# Reading a Lipocalin Surface: Grease, Charge and a Minibinder

How does a small protein hold a surface that is oily in the middle and charged all around? The target is a lipocalin/cytosolic fatty-acid binding domain-containing protein from Ovalentaria. Its strands offer Val90, Phe92, Val118 and Val148, which favor nonpolar partners. Close by sit acidic Glu81, Glu121 and Asp126, and basic Lys88, Lys116 and Arg130, each of which favors an opposite charge or a polar group. A binder has to satisfy both kinds of neighbor at once.

Nothing described here has been made or tested in a laboratory: the structures and the binding effects are all computed predictions.

Target sequence: MFQTAALLLALLTCGPASAADDCDLPLKVERHDLHQLSDVRWVLVEAFADYPAGQDILRNASSSTVEMRHNGDNKTFLVTETVKTNEKCVFFRFNMSIPDPDTSNHSLHLVSAGVKEVDGEVSPYDDQGRVHMHQSIHGHLINLYNLVFQGKPARTLLMYRREGKHQDVDELKAASSEHRRIAECLKFNIVSDFLYDGKTEFCPNEKKDETDD

The 94-residue minibinder meets this site mainly through its helices 1, 2 and 4. On helix 1, binder Ile14 and Phe18 cover the oily strands, while Arg10 and Glu17 form salt bridges with target Glu81 and Lys116. On helix 4, Arg91 pairs with target Asp126.

Starting binder sequence: SEYPYGGGFRGFKIYIEFQPDEKKAELRIAYLEYYADNAKEDPEMTDAVRKELLDIVAEYKPKLEKARADKDYALAKKIMDEFTLKAAAARAKN

The two are predicted to dock like this:
Amino acid sequence: MFQTAALLLALLTCGPASAADDCDLPLKVERHDLHQLSDVRWVLVEAFADYPAGQDILRNASSSTVEMRHNGDNKTFLVTETVKTNEKCVFFRFNMSIPDPDTSNHSLHLVSAGVKEVDGEVSPYDDQGRVHMHQSIHGHLINLYNLVFQGKPARTLLMYRREGKHQDVDELKAASSEHRRIAECLKFNIVSDFLYDGKTEFCPNEKKDETDD
Amino acid sequence: SEYPYGGGFRGFKIYIEFQPDEKKAELRIAYLEYYADNAKEDPEMTDAVRKELLDIVAEYKPKLEKARADKDYALAKKIMDEFTLKAAAARAKN
Repeated sequence: MFQTAALLLALLTCGPASAADDCDLPLKVERHDLHQLSDVRWVLVEAFADYPAGQDILRNASSSTVEMRHNGDNKTFLVTETVKTNEKCVFFRFNMSIPDPDTSNHSLHLVSAGVKEVDGEVSPYDDQGRVHMHQSIHGHLINLYNLVFQGKPARTLLMYRREGKHQDVDELKAASSEHRRIAECLKFNIVSDFLYDGKTEFCPNEKKDETDD
Repeated sequence: SEYPYGGGFRGFKIYIEFQPDEKKAELRIAYLEYYADNAKEDPEMTDAVRKELLDIVAEYKPKLEKARADKDYALAKKIMDEFTLKAAAARAKN
């Protein structure tokens, strides 16, 4: 009851680590595995939110990508995220670190303020949310984003494919049964709030990559 | 406010960008209120960091309210950016 019960209650209040164990999710991405996610543009193919405001955000998105670049310190990743919504691109750039994997449930969070850019206007970005990452043996990436919203846990489940693997609409439909199994087990609605159409253009990569063309 | 700040703070940061200036000023104040609520309820946050974050919110919320009342939206953005940097630095101590 004492320390063990407090840890179990913290896991329940943090949510998905316990639920992930119950739901036979793909392997957790550990700090030593993060290198394998680098130098790939990940395409959001399906997403679920368990609260109305999150559902609305997802339903208004047209495309989204995440790219991670290993920093030379082996402890942080530079994350570049794009979201296309209302025919505009929102860019996020931030560094993430994870706590010592031996002592926590491997949540990822910002190590410092990041940057957001819309229509050339740059501002600092901060986020109190925590992310747990899972990767299937087929190379799919599953992110579970957590925060407290209006006194309750609020969650977003994000399903990614490597760029190139996202374009086959029939493959996306075939994969949706596994995505829906996971969503149902984690207590999301099985109708996703975002499903990539296979056609909408992504926002361009960060400016330096574009100038290398 | 009941606006969609879901998808976490990231969802809010996207939504606000498509609003007119007066609405942005309103939403920034609401964001600080939700930031404080989240900090109060975060079980993984140390008491010292929680207190520091709540003190930062208490300092900056009245500044945003005054900037909004004055319709000084450039100042409101500057205050918000400063809050964001300060809050992130304090949270990094956790």

## 1. p.Arg91His

Judge the p.Arg91His candidate: does predicted binding to the target drop? No, it holds about steady, and the current lead stays as it is. Binder Arg91, on helix 4, makes a salt bridge with target Asp126. His91 gives that up and packs on target Gln128 instead. Elsewhere, binder Asn38 now packs on target Val148, and Glu44 hydrogen-bonds to target Asn105. These gains may offset the lost charge pair.

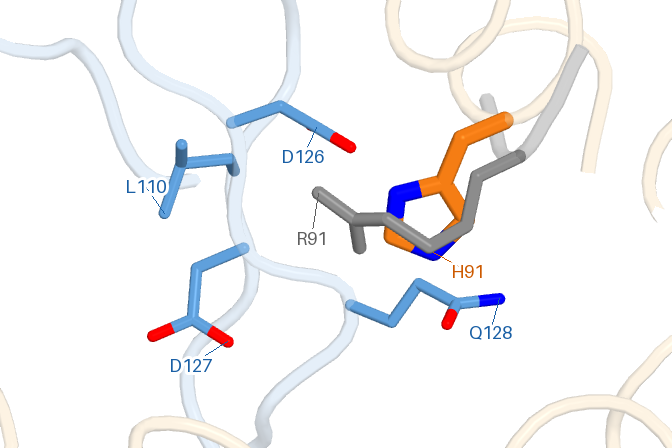
Close-up of p.Arg91His, with the old side chain in gray, the new one in orange, and target residues Leu110, Asp126, Asp127 and Gln128 in blue. Here and below, any dashes link polar atoms that lie close in one sampled model; the discussion ignores those that don't recur across predictions.

## 2. p.Glu44Asp

Relative to the current lead, is p.Glu44Asp expected to raise or lower binding? Neither; it most likely leaves binding about unchanged, so the lead stands. Binder Glu44 sits in a loop and forms a salt bridge with target Arg130. The shorter Asp44 only grazes that arginine, and binder Phe9 loses its packing on target Gln128. Binder Asp42 still pairs with Arg130, which may cushion the loss.

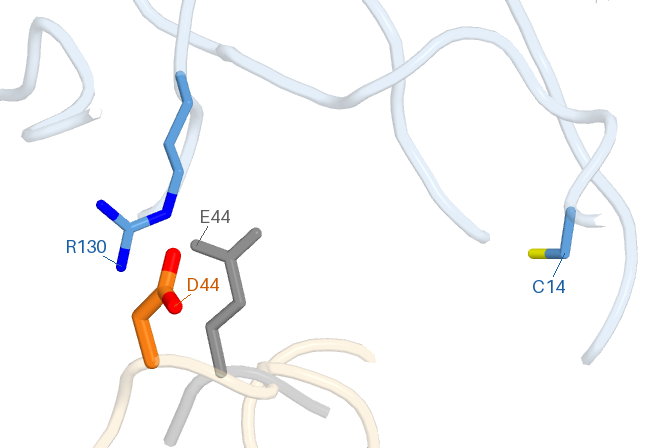
Close-up of p.Glu44Asp, with target residues Cys14 and Arg130.

## 3. p.Arg10His/p.Ala87Thr

Following p.Arg10His/p.Ala87Thr, how does the binder compare with the current lead? It is predicted to bind comparably, and the lead is kept. On helix 1, Arg10 has a salt bridge with target Glu81. His10 hydrogen-bonds to target Glu81 and Tyr125 and packs on both, as well as on Phe92 and Phe94. On helix 4, residue 87 makes only slight contact with target Asp126 before and after. Meanwhile binder Phe9 loses its packing on target Asp127 and Gln128, and Tyr35 its hydrogen bond to Asp126. Gains and losses may simply cancel.

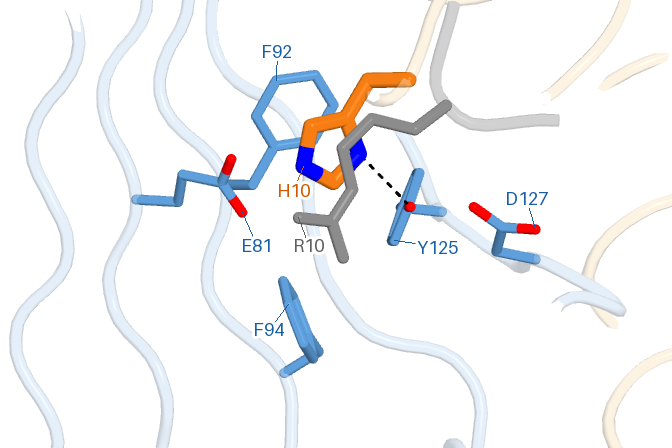
Close-up of p.Arg10His, with target residues Glu81, Phe92, Phe94, Tyr125 and Asp127.

## 4. p.Ile14Met

p.Ile14Met: keep or toss, binding-wise? Toss; binding is predicted to worsen, and the lead keeps Ile14. This helix 1 residue packs on target Val83, Val90 and Phe92. Met14 still touches all three and adds Thr85, so its own contacts don't explain the decline. The binder does shift on the target, however, and the backbone hydrogen bond from binder Lys13 to target Lys116 disappears, which may be part of the cost.

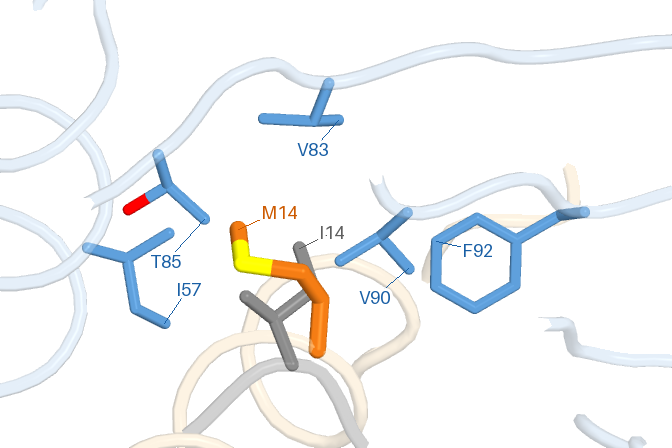
Close-up of p.Ile14Met, with target residues Ile57, Val83, Thr85, Val90 and Phe92.

## 5. p.Tyr5Ile/p.Glu44Asp

Does the p.Tyr5Ile/p.Glu44Asp candidate represent an improvement in predicted binding? No; it comes out neither clearly better nor worse, and the lead is unchanged. Loop residue Tyr5 makes slight contact with target Ala53 and Phe149, whereas Ile5 packs on Phe149, nonpolar against aromatic. Asp44 this time keeps the salt bridge with target Arg130 and adds a hydrogen bond to Asn105. Binder Tyr35 gains a backbone hydrogen bond to target Gln128, but Phe9 loses its packing on Asp127 and Gln128, which may balance the account.

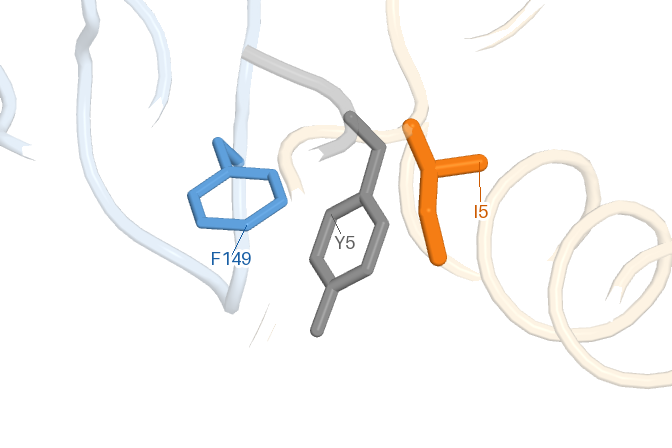
Close-up of p.Tyr5Ile, with target residue Phe149.

## 6. p.Tyr5Asn/p.Lys13Thr

Is the p.Tyr5Asn/p.Lys13Thr candidate predicted to strengthen or weaken binding? It is predicted to strengthen it, and both mutations carry forward in a new current lead. Asn5 makes only slight contact with target Phe149. On helix 1, Lys13 packs on target Phe92, Lys116 and Tyr125 and has a backbone hydrogen bond to Lys116. Thr13 keeps the packing on Lys116 and Tyr125 but loses the rest, while binder Phe18 gains target Val118. Taking a positive charge away from target Lys116 may help, though the two mutations are not separated here.

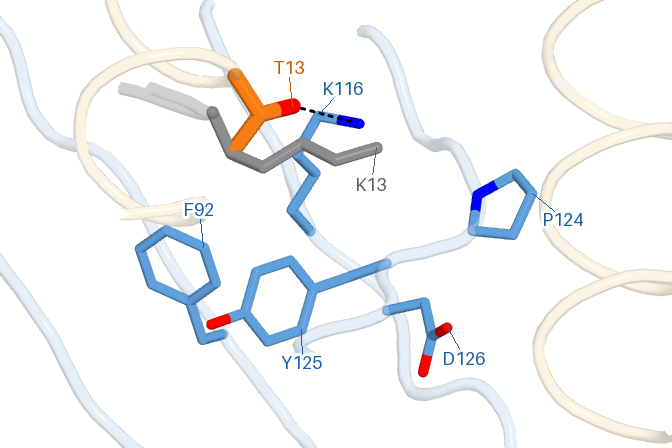
Close-up of p.Lys13Thr, with target residues Phe92, Lys116, Pro124, Tyr125 and Asp126.

## 7. p.Gly8Ser/p.Tyr35Lys

Judge the p.Gly8Ser/p.Tyr35Lys candidate: does predicted binding drop? Yes, it drops, and neither mutation is kept. Loop residue Gly8 has a backbone hydrogen bond to target Tyr51; Ser8 only brushes Tyr51, Ile57 and Leu147. On helix 2, Tyr35 hydrogen-bonds to target Asp126, packs on Gln128 and has a backbone hydrogen bond to it. Lys35 forms a salt bridge with Asp126 and a hydrogen bond to Gln128, but the packing is gone. The new charge pair may not repay what the two sites lose together.

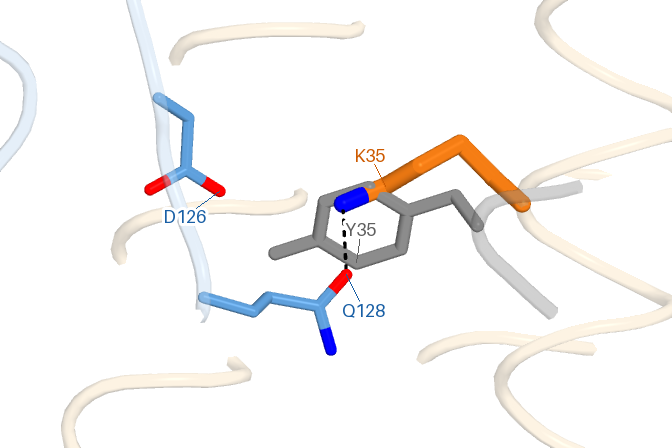
Close-up of p.Tyr35Lys, with target residues Asp126 and Gln128.

## 8. p.Phe18Lys/p.Ala88Val

Relative to the current lead, is p.Phe18Lys/p.Ala88Val expected to raise or lower binding? Lower it, and by a large margin; the lead stays. On helix 1, Phe18 packs on target Thr85, Lys88, Val90 and Val118. Lys18 makes only slight contact with Thr85 and Asn86. On helix 4, Val88 keeps Ala88's packing on target Ala113 and Asp126 and adds Ser112. The binder shifts, and its Arg91 loses a hydrogen bond to the backbone of target Leu110. A likely factor is the charged lysine replacing an aromatic ring beside nonpolar residues, but Val88 may share the blame.

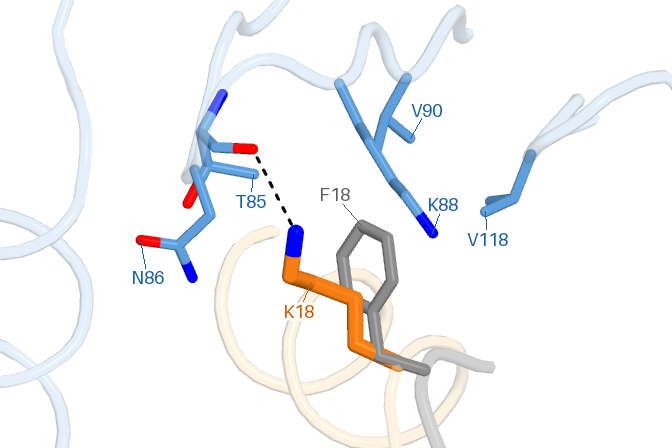
Close-up of p.Phe18Lys, with target residues Thr85, Asn86, Lys88, Val90 and Val118.

## 9. p.Asp42Pro/p.Arg91Pro

Following p.Asp42Pro/p.Arg91Pro, how does the binder compare with the current lead? It is predicted to bind far worse, and the lead is retained. Loop residue Asp42 forms a salt bridge with target Arg130. Arg91, on helix 4, pairs with target Asp126, packs on Gln128 and hydrogen-bonds to the backbone of Leu110. With both prolines in place, the model yields no trustworthy placement on the target, so there are no new contacts to read. Proline brings no charge to either site and tends to disrupt helices, which may matter at position 91.

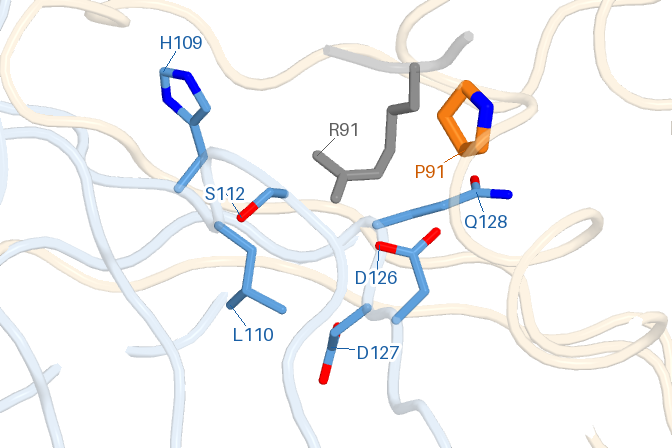
Close-up of p.Arg91Pro, laid onto the earlier design's pose, with target residues His109, Leu110, Ser112, Asp126, Asp127 and Gln128.

## 10. p.Lys77Arg/p.Ala88Val

p.Lys77Arg/p.Ala88Val: keep or toss, binding-wise? Toss; binding is predicted to worsen, and the lead remains. On helix 4, Arg77 preserves Lys77's packing and salt bridge with target Glu121 and adds a hydrogen bond to the backbone of Val122. Val88 again adds target Ser112. So neither site loses contacts of its own. The binder shifts, though: Phe18 leaves target Val118, Arg10 leaves Phe92 and Phe9 leaves Gln128. That lost packing may outweigh the local gains.

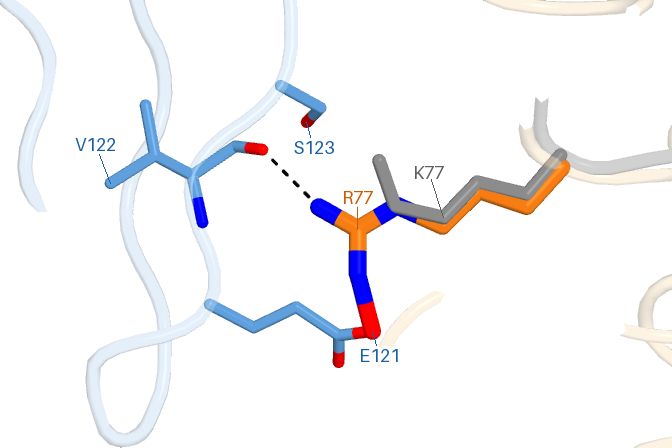
Close-up of p.Lys77Arg, with target residues Glu121, Val122 and Ser123.

## 11. p.Arg10Tyr/p.Lys61Arg

Does the p.Arg10Tyr/p.Lys61Arg candidate represent an improvement in predicted binding? No; binding is about the same, and the lead is unchanged. Arg10 has a salt bridge with target Glu81, packs on Phe92 and hydrogen-bonds to Tyr125. The model with Tyr10 sits differently on the target: Tyr10 packs on Leu58, Tyr145, Thr156 and Leu158, hydrogen-bonds to Tyr160, and has a backbone hydrogen bond to Tyr51. Residue 61, on helix 3, has no steady target contact either way. Tyrosine's mix of ring and hydroxyl may suit this other setting, but the result says little about the original one.

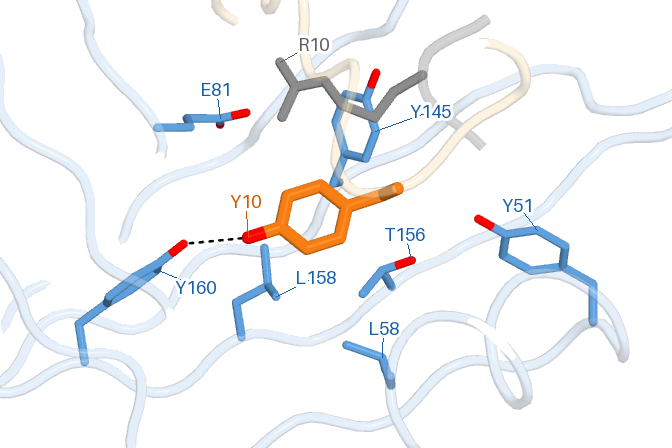
Close-up of p.Arg10Tyr, with the old binder laid onto the new pose and target residues Tyr51, Leu58, Glu81, Tyr145, Thr156, Leu158 and Tyr160.

## 12. p.Phe9Pro

Is the p.Phe9Pro candidate predicted to strengthen or weaken binding? Neither; predicted binding stays about the same, and the lead keeps Phe9. Phe9, at the start of helix 1, packs on target Asp127, Gln128 and Leu147. Pro9 loses only Leu147. Binder Arg10 gains a salt bridge with target Asp127, while Ile14 loses Val90 and Phe18 loses Val118. Proline is usually easier to accept at the start of a helix than within it, which may explain the mild effect.

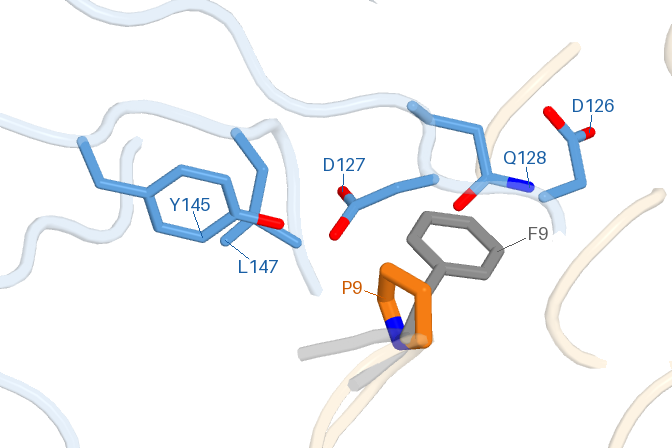
Close-up of p.Phe9Pro, with target residues Asp126, Asp127, Gln128, Tyr145 and Leu147.

## 13. p.Phe9Leu/p.Arg10Phe

Judge the p.Phe9Leu/p.Arg10Phe candidate: does predicted binding drop? Yes, it drops, and the lead stands. Leu9 makes only slight contact with target Glu81 and Asp127. Phe10 packs on target Val83 and Leu158, giving up Arg10's salt bridge with Glu81 and hydrogen bond to Tyr125. The binder shifts, and its Phe12 and Tyr34 pick up packing on target Phe149 and Val148. Phenylalanine has no polar group to offer Glu81, which may hurt, though Leu9 could also contribute.

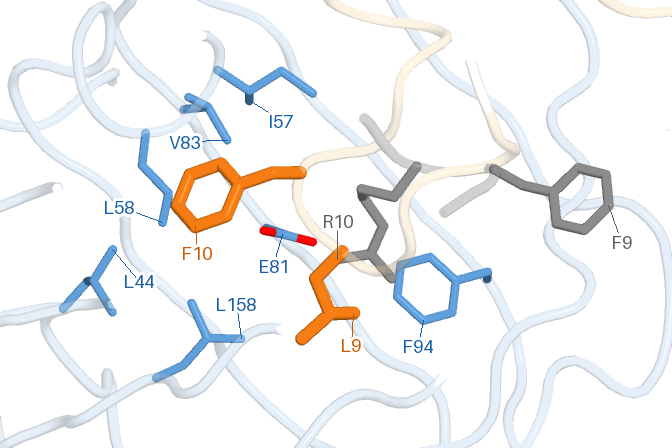
Close-up of p.Phe9Leu/p.Arg10Phe, with the old binder laid onto the new pose and target residues Leu44, Ile57, Leu58, Glu81, Val83, Phe94 and Leu158.

## 14. p.Glu17His

Relative to the current lead, is p.Glu17His expected to raise or lower binding? Raise it, most likely; His17 joins Asn5 and Thr13 in a new current lead. On helix 1, Glu17 packs on target Lys116 and Val118 and forms a salt bridge with Lys116, but it also lies near acidic Glu121. His17 packs on Val118 and Glu121 and hydrogen-bonds to Asp119. Binder Thr13 also gains packing on target Phe92 and a backbone hydrogen bond to Lys116. Removing a negative charge from an acidic neighborhood may be worth more than the lost salt bridge.

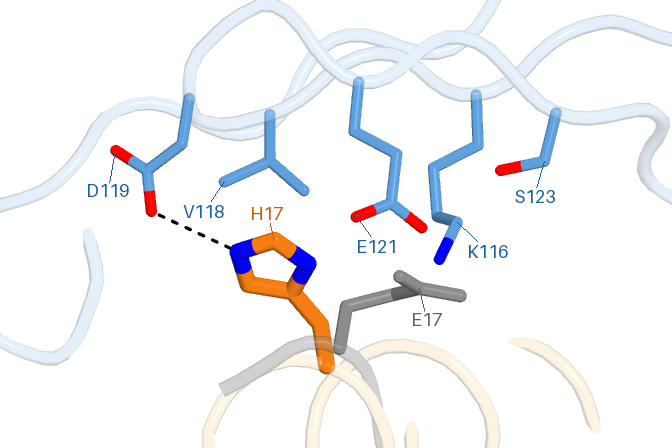
Close-up of p.Glu17His, with target residues Lys116, Val118, Asp119, Glu121 and Ser123.

## 15. p.Arg91Val

Following p.Arg91Val, how does the binder compare with the current lead? It is predicted to bind far worse, and the lead is unchanged. Arg91 pairs with target Asp126, packs on Leu110 and Gln128, and hydrogen-bonds to the backbone of Leu110. Val91 only grazes Gln128. The binder shifts, costing Thr13 and Ala39 their backbone hydrogen bonds to target Lys116 and Gln128. Valine is nonpolar and has nothing to offer Asp126, a plausible reason for the fall.

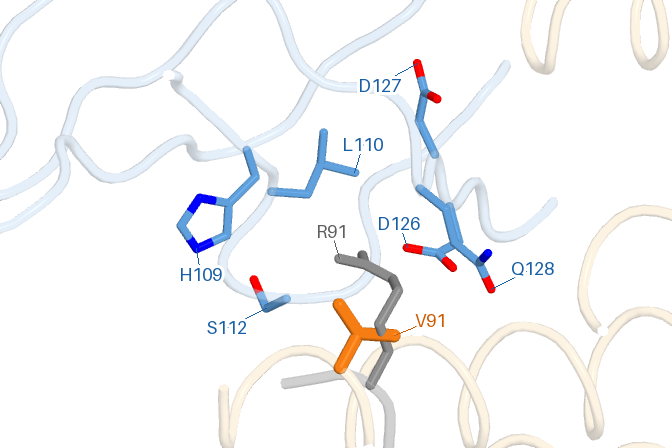
Close-up of p.Arg91Val, with target residues His109, Leu110, Ser112, Asp126, Asp127 and Gln128.

## The design that comes out ahead

The overall best is the lead carrying p.Tyr5Asn/p.Lys13Thr/p.Glu17His, predicted to bind far better than the starting design.

Final binder sequence: SEYPNGGGFRGFTIYIHFQPDEKKAELRIAYLEYYADNAKEDPEMTDAVRKELLDIVAEYKPKLEKARADKDYALAKKIMDEFTLKAAAARAKN

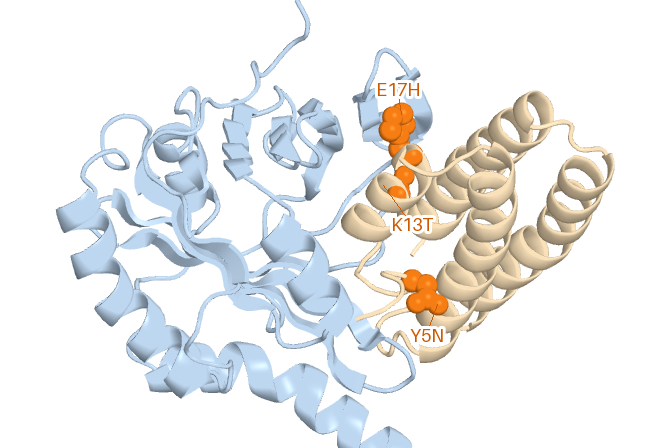
The whole final complex, with the target in pale blue, the binder in pale orange, and the side chains that differ from the start as orange spheres.

## What this target wants from a binder

The predictions favor a helix 1 with a nonpolar core. Ile14 suits target Val90 and Phe92, and even methionine there is predicted to cost binding. Phe18 lies along the same strands; lysine looks like a poor choice, although it was tried only together with Val88.

Around that core, charge needs matching. Position 17 favors histidine over glutamate near target Asp119 and Glu121, the clearest single gain. Threonine at 13, beside target Lys116, appears in a gain shared with Asn5. Position 10 tolerates histidine, and tyrosine in a different pose, while phenylalanine accompanies a loss.

On helix 4, position 91 should stay polar and able to reach target Asp126 or Gln128. Arginine serves well and histidine held level in the starting design, but valine is strongly disfavored, and proline fell with a partner mutation. Ala88 is best left small, since valine appears in two losing pairs, though never alone. On helix 2, Tyr35 is worth keeping, with the caveat that its lysine swap came with Ser8.

Some positions are forgiving: aspartate can replace Glu44 near target Arg130, and proline can replace Phe9. Above all, avoid judging a mutation by its own contacts alone, because several candidates keep or gain them locally while the whole binder shifts and predicted binding falls.